# Side-chain recognition between a minibinder and an Fe2+/Zn2+ uptake regulation protein

The starting design is a 68-residue minibinder that lays its third helix and parts of two strands against an Fe2+/Zn2+ uptake regulation protein.

Target: MRCTRQKEKILEYLQATTVHPTAEQVYESVRSSLPRISRGTVYRNLEKLCRKGEAIELYIGGRVSRYDARTGGHGHLCCRSCGLVADVDVPFDHTFHQEVVERTGFKVNGSAVQFNGVCPACQKKEQKVKKEATQ

Starting design: SRRIRIPLDPEEIKNMSIDEIIALIRSYMAKNGVSPDAMTDAELEDEAESLKRDALNGEPYISLYLVN

In silico complex, binder last:
């Protein structure tokens, strides 16, 4: 009962948030309703949610993992300059998953698309630096 | 490092009492230079209960996490 409640609160937070929290941010956020929860319990529950396909682990810049409960039909835009992560709606083709299963025999629990590039704000900074360098 | 991951043997953990697991966690805290105040008694109990529950449920891999 307590294990189910802890996992439910973590998943509920991930489903409600508009950010891609780190494991530490999840811990700090759920403590208001689960004051006795340990960091290890949060970390182990995040691992289980990802293994079951209820959440996706994201790597941004290779520094820390972030988590997202939106497991399909969405993409992530990552700015290589400032680290911004944004959501984007991506057409989801269900036959892609089936083709992967047919080719590999894997049980597929989820998928994600990540686009790497430069956000509009960082593009403006690059244009300003380039303009100053030609003067 | 900010986070220390210590893999544990699920067979060993499932055969330990909660108090024995708490003692184990405290020994790893001391070994790794983690302050005894880094976890409250309630958090230690929750960590121990969570580790034992995962071991009893047949989780193939369980890890203790410490923050240093």
């Amino acid at each position: 009962m307590r294990c189910t409640r802890q996992k439910e609160k973590i998943l509920e937070y991930l489903q409600a948030t508009t950010v891609h929290p780190t494991a530490e941010q999840v811990y700090e956020s759920v403590r208001s309703s689960l004051p006795r929860i340990s960091r290890g319990t949060v970390y182990r529950n995040l691992e289980k949610l990802c293994r079951k396909g209820e959440a996706i682990e994201l790597y941004i810049g290779g520094r820390v993992s972030r988590y997202d409960a939106r497991t399909g039909g969405h993409g992530h835009l990552c700015c290589r300059s400032c680290g911004l992560v944004a959501d984007v709606d991506v057409p989801f083709d269900h036959t892609f998953h089936q083709e992967v299963v047919e080719r590999t025999g894997f049980k597929v629990n989820g998928s994600a698309v990540q686009f790497n590039g430069v956000c509009p704000a960082c593009q403006k900074k690059e244009q300003k630096v380039k303009k100053e360098a030609t003067q | 490092s900010r986070r220390i991951r210590i893999p544990l043997d699920p067979e060993e953990i499932k055969n330990m009492s909660i108090d024995e697991i708490i003692a184990l966690i405290r020994s790893y805290m001391a070994k790794n230079g983690v302050s005894p105040d880094a976890m409250t008694d309630a958090e230690l109990e929750d960590e121990a209960e969570s580790l034992k529950r995962d071991a009893l449920n047949g989780e193939p891999y369980i890890s203790l996490y410490l923050v240093n």

Binder helix 3 presents acidic side chains to target R2, R36, R44 and K48, with binder D46 and E47 converging on target S38 and T41, where a loop enters a helix. The strands meet target Y43 and R44. All structures here, and all gains, losses and neutral effects, are computational estimates rather than measurements. Each variant is compared with the working design, the best so far.

## A42S

Binder A42, in helix 3, rests against target R36. In the A42S variant, the binder's predicted hold on the target is weaker. Serine only grazes R36, suggesting that its hydroxyl does not make up for the lost packing.

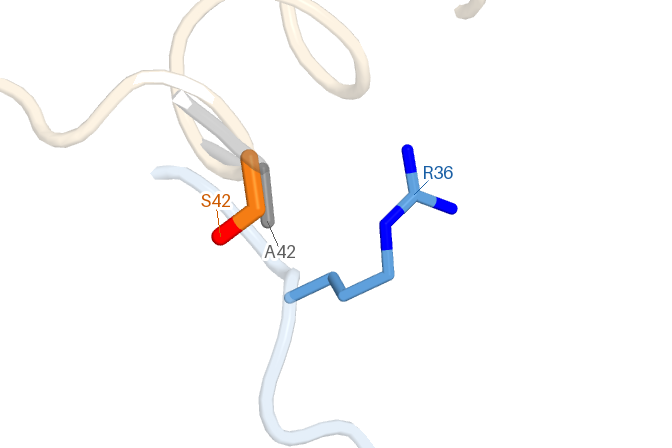
A42S beside target R36, with the old side chain gray, the new one orange and the target blue. Throughout, dashed lines are the polar contacts of just the one model drawn; a bond that most other predictions lack is treated as absent in the text.

## S50Q/S63E/Y65I

Binder S50, in helix 3, hydrogen-bonds to target T41 and R44. On strand 2, S63 makes a backbone hydrogen bond with target R44, while Y65 touches target G40 and Y43 and bonds to target E47. Modelled engagement is reduced. The side-chain hydrogen bonds at positions 50 and 65 disappear, a plausible cost that cannot be assigned to one replacement.

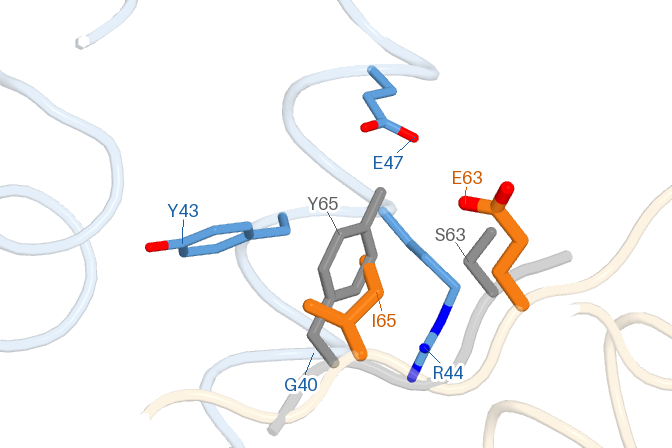
Y65I and S63E with target G40, Y43, R44 and E47.

## D46N

Binder D46, in helix 3, hydrogen-bonds to target Q6, S38 and T41. D46N is predicted to be a far weaker binder. Asparagine keeps the bonds to T41 and the S38 backbone but loses those to Q6 and the S38 side chain. Since its size is similar, the charged carboxylate, with two accepting oxygens, is probably what matters.

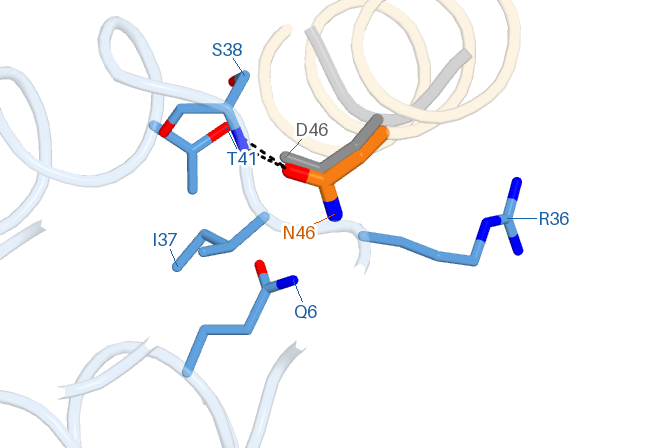
D46N with target Q6, R36, I37, S38 and T41.

## D46T/S50Y/R53M

Along helix 3, D46 holds its polar network, S50 bonds to target T41 and R44, and R53 touches target C3. The computed effect on binding is strongly unfavorable. Threonine reaches only target R36, tyrosine trades hydrogen bonds for packing, and methionine finds no stable partner. Given D46N, losing the carboxylate may be explanation enough.

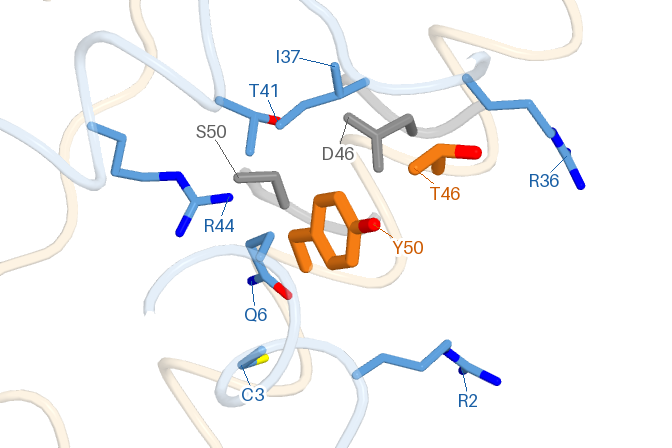
D46T and S50Y with target residues including Q6, R36, T41 and R44.

## E49Y

Binder E49, in helix 3, forms a salt bridge with target R2. The variant is expected to bind far less strongly than the working design. It cannot be placed reliably on the target, so the importance of that charge pair remains an inference.

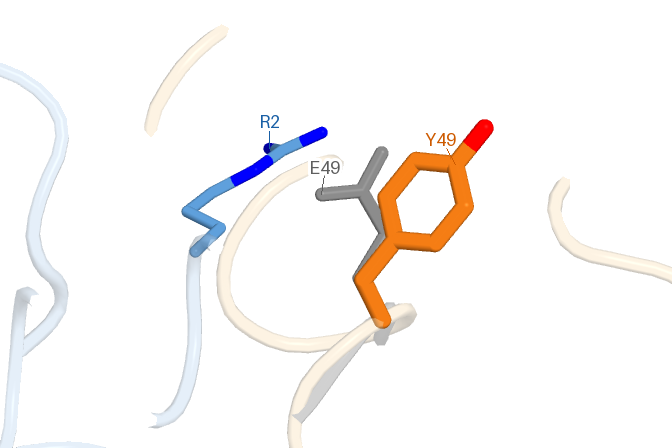
E49Y overlaid on the earlier pose, beside target R2.

## E47D

Binder E47, in helix 3, bonds to target S38 and the backbone of G40 and T41, and pairs with target R44. With E47D, the binder is predicted to rank above the working design. Aspartate retains S38 and the salt bridge and adds a backbone hydrogen bond with R44. The shorter side chain may seat the same charge more snugly. E47D is carried forward.

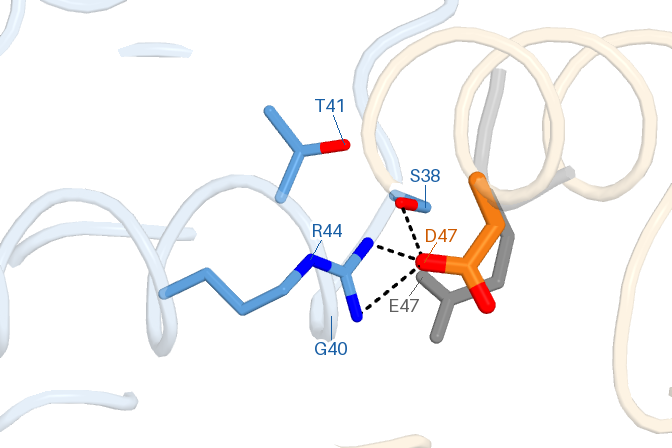
E47D with target S38, G40, T41 and R44.

## S63A

Binder S63 meets target R44 through a backbone hydrogen bond. In the S63A variant, the modelled hold is essentially unchanged. Alanine preserves that bond, so the hydroxyl appears dispensable. The working design keeps serine.

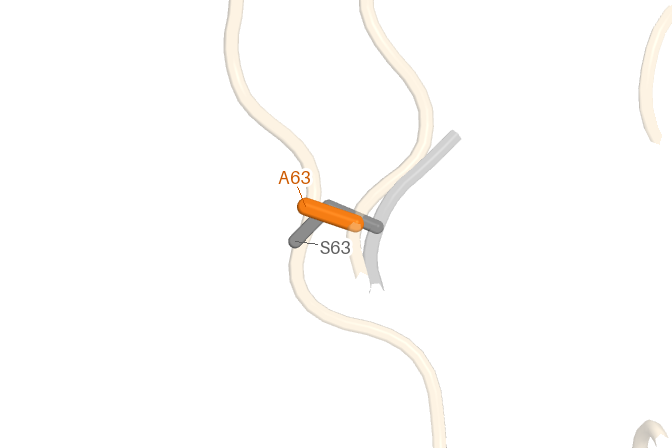
S63A, with no target residue near enough to draw.

## D47Y

Binder D47 bonds to target S38 and pairs with target R44. Predicted engagement falls sharply with D47Y. Tyrosine lies against target S38 and G40 without either polar interaction, and binder E43 loses its contacts. The site seems to need charge and to accommodate a ring poorly.

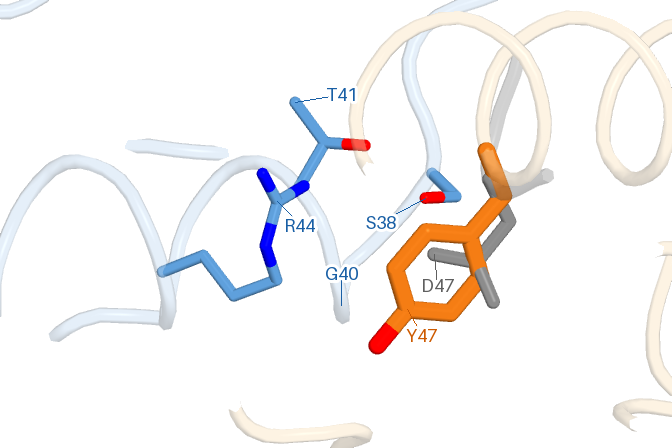
D47Y with target S38, G40, T41 and R44.

## R3I/R53F/S63A

Binder R3, on strand 1, touches target Y43; R53 now bonds to target Q6, and S63 to target R44. This variant is predicted to be a stronger binder. Binder I3 and A63 both contact target Y43, F53 covers target M1 and C3, and binder R5 engages target Y43 and E47.

Nonpolar packing and less positive charge near a basic surface may both help. S63A was neutral alone, but the contributions within this combination cannot be separated. All three replacements are carried forward.

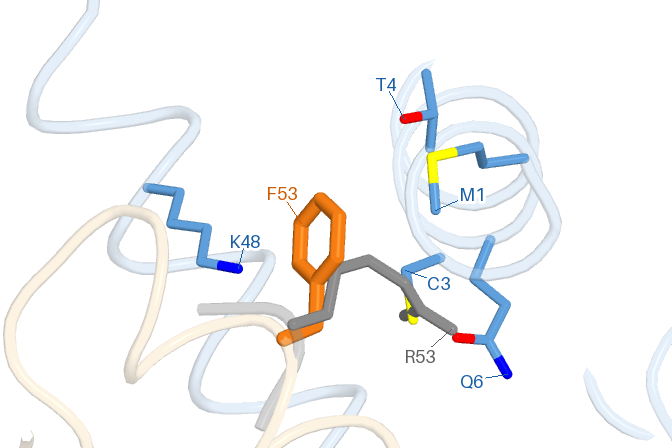
R53F with target M1, C3, T4, Q6 and K48.

## D46A/F53L/A63N

Binder D46 now also pairs with target R2, while F53 touches target M1 and C3, and A63 target Y43. The computed verdict is strongly unfavorable. No dependable arrangement emerges; removal of the D46 carboxylate is the leading suspect, though it is not isolated here.

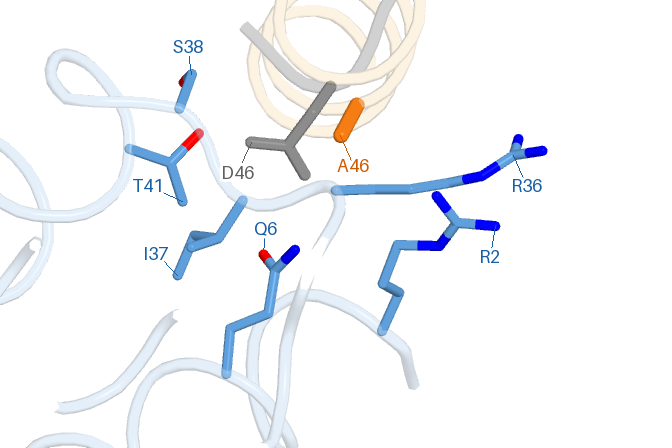
D46A with target R2, Q6, R36, I37, S38 and T41.

## R5K/E43R/L51F

Binder R5, on strand 1, engages target Y43 and E47. In helix 3, E43 bonds to target Y27 and L51 leans on target R44. The variant is expected to bind much less strongly, and its placement is uncertain. Charge reversal near a basic surface or crowding by phenylalanine could be responsible.

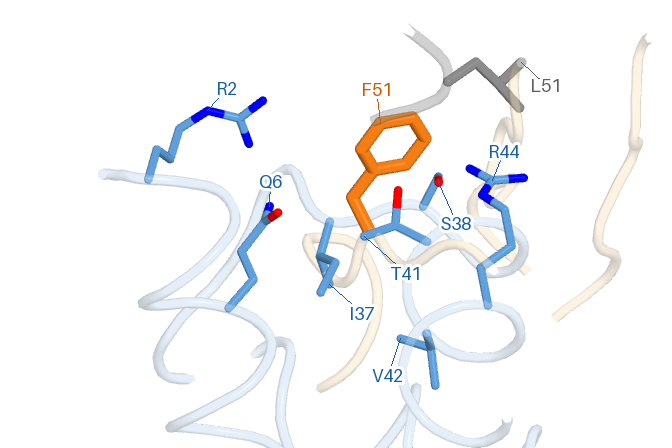
L51F overlaid on the earlier pose, with target residues including T41, V42 and R44.

## A42N

Binder A42 still rests against target R36. With A42N, the binder likely ranks alongside the working design in predicted binding. Asparagine adds a hydrogen bond to R36 and, unlike serine, preserves the packing, which may explain its tolerance. Alanine stays.

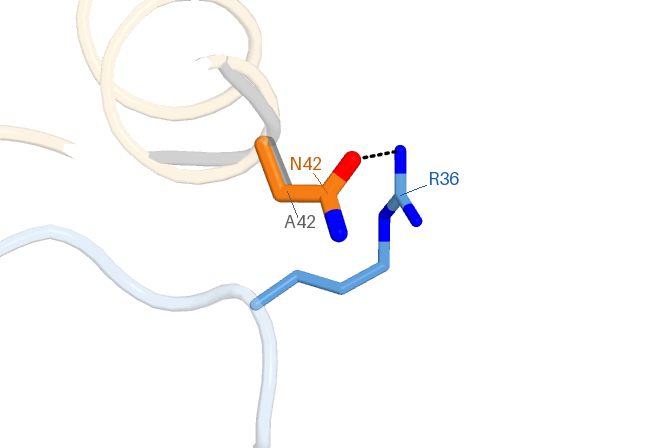
A42N beside target R36.

## R5A/D54N/A63D

Binder R5 and A63 contact target Y43, while D54, in helix 3, bridges target R44 and K48. In this variant, the predicted hold is far weaker. None of the new residues keeps a steady contact, the binder shifts, and its Y61 leaves target Y43 and R44. Lost salt bridges and disrupted strand packing probably combine.

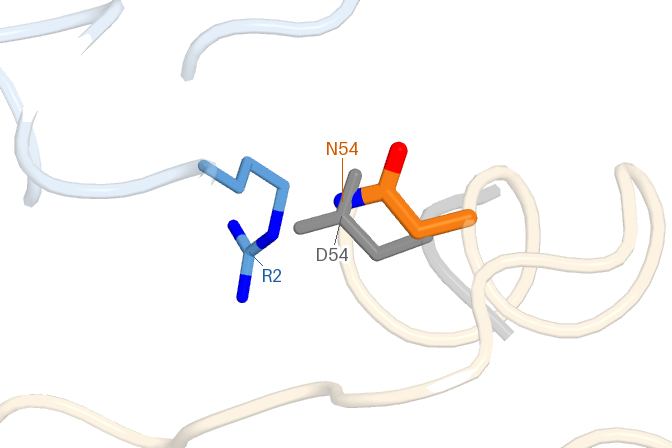
D54N with target R2, the old binder overlaid on the new pose.

## R2Y/A42W/D54Q

Binder R2, on strand 1, has no stable partner; A42 touches target R36, and D54 pairs with target R44 and K48. Modelled engagement is greatly reduced, with no trustworthy pose. Neutralizing position 54 or enlarging position 42 could each contribute.

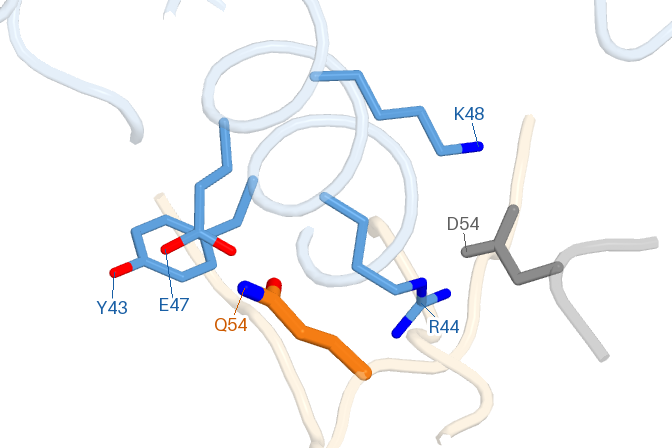
D54Q overlaid on the earlier pose, with target Y43, R44, E47 and K48.

## A42L/D46K/D54G

Binder A42 meets target R36, while D46 and D54 form salt bridges with target R2, R44 and K48. The variant is predicted to be a far weaker binder and has no well-defined position. Removing two acids and adding lysine probably undermines the charge complementarity of helix 3.

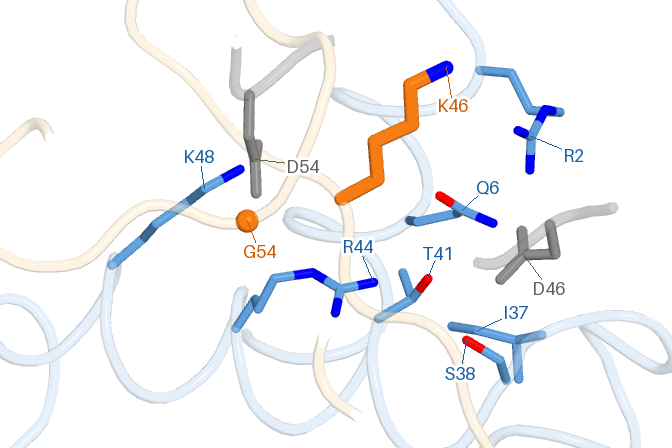
D46K and D54G overlaid on the earlier pose, with target residues including R2, S38, R44 and K48.

## E43L/D47T/Y65M

Binder E43 bonds to target Y27, D47 to target S38, T41 and R44, and Y65 to the backbone of target R39. The computed effect is strongly unfavorable. Of these polar links only that to S38 survives, although methionine contacts target G40, Y43, R44 and E47. Broader packing apparently cannot replace them.

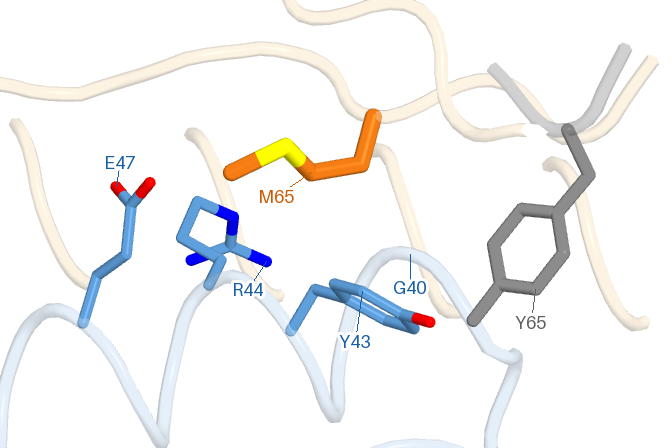
Y65M with target G40, Y43, R44 and E47, the old binder overlaid on the new pose.

## R2E

Binder R2 makes no lasting contact with the target. The R2E variant is expected to bind about as strongly as the working design. Glutamate also finds no partner, suggesting that added negative charge does little away from the interface. It is not retained.

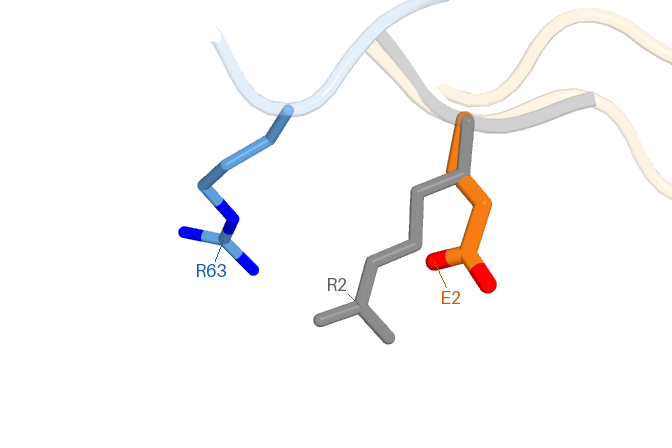
R2E with target R63.

## E59W

Binder E59, in a loop, has no steady partner in the working design. With E59W, predicted binding ranks about level. Tryptophan lies against target K48, R51 and K52, but binder R5 loses target Y43 and binder F53 loses target M1. These changes may cancel, and glutamate stays.

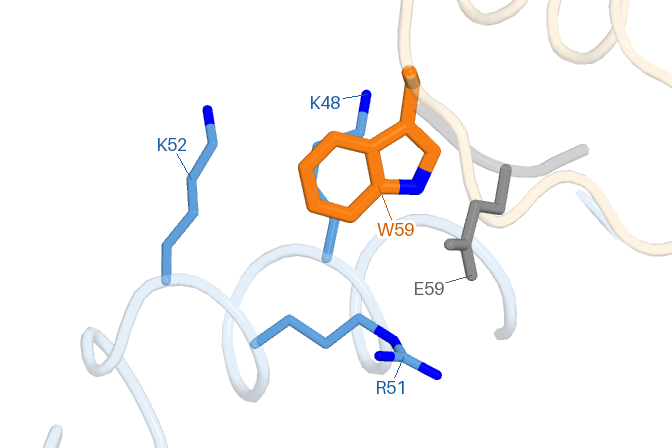
E59W with target K48, R51 and K52, the old binder overlaid on the new pose.

## F53L

Binder F53 covers target M1 and C3. In the F53L variant, the modelled hold is about the same. Leucine keeps the C3 contact, so an aromatic ring seems unnecessary, and the loss with D46A/F53L/A63N more likely reflects the other two replacements. Phenylalanine stays.

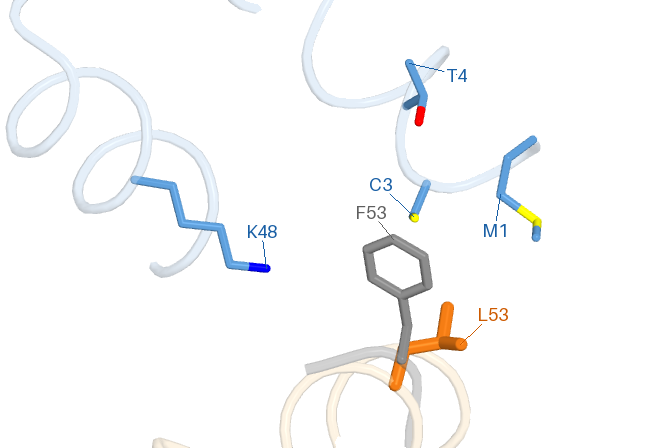
F53L with target M1, C3, T4 and K48.

## What the target wants from a binder

The best design overall is R3I/E47D/R53F/S63A, predicted to bind far better than the start, with a confidently modelled interface.

Final design: SRIIRIPLDPEEIKNMSIDEIIALIRSYMAKNGVSPDAMTDAELEDDAESLKFDALNGEPYIALYLVN

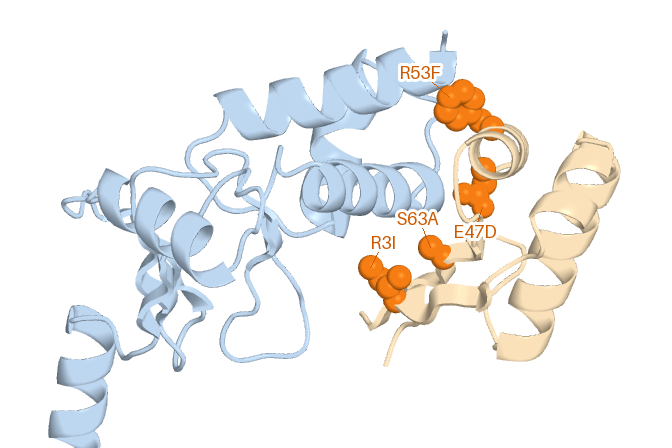
The final complex, with the target pale blue, the binder pale orange and side chains that differ from the start as orange spheres.

The predictions favor an acidic face on binder helix 3. Aspartate at 46 serves target Q6, S38 and T41, aspartate at 47 links target S38 to R44, and glutamate at 49 pairs with target R2. Single replacements support all three. Binder E43, S50 and D54 extend this polar surface, although their evidence comes only from combined replacements.

Around that core, the models favor nonpolar contact: binder I3 and A63 against target Y43, supported by binder R5, Y61 and Y65, and phenylalanine or leucine at 53 against target C3. Position 42 accepts alanine or asparagine, both of which stay against target R36.

The predictions argue against neutralizing or reversing the central acids, putting tyrosine at 47 or 49, and trading the core's hydrogen bonds and salt bridges for extra packing.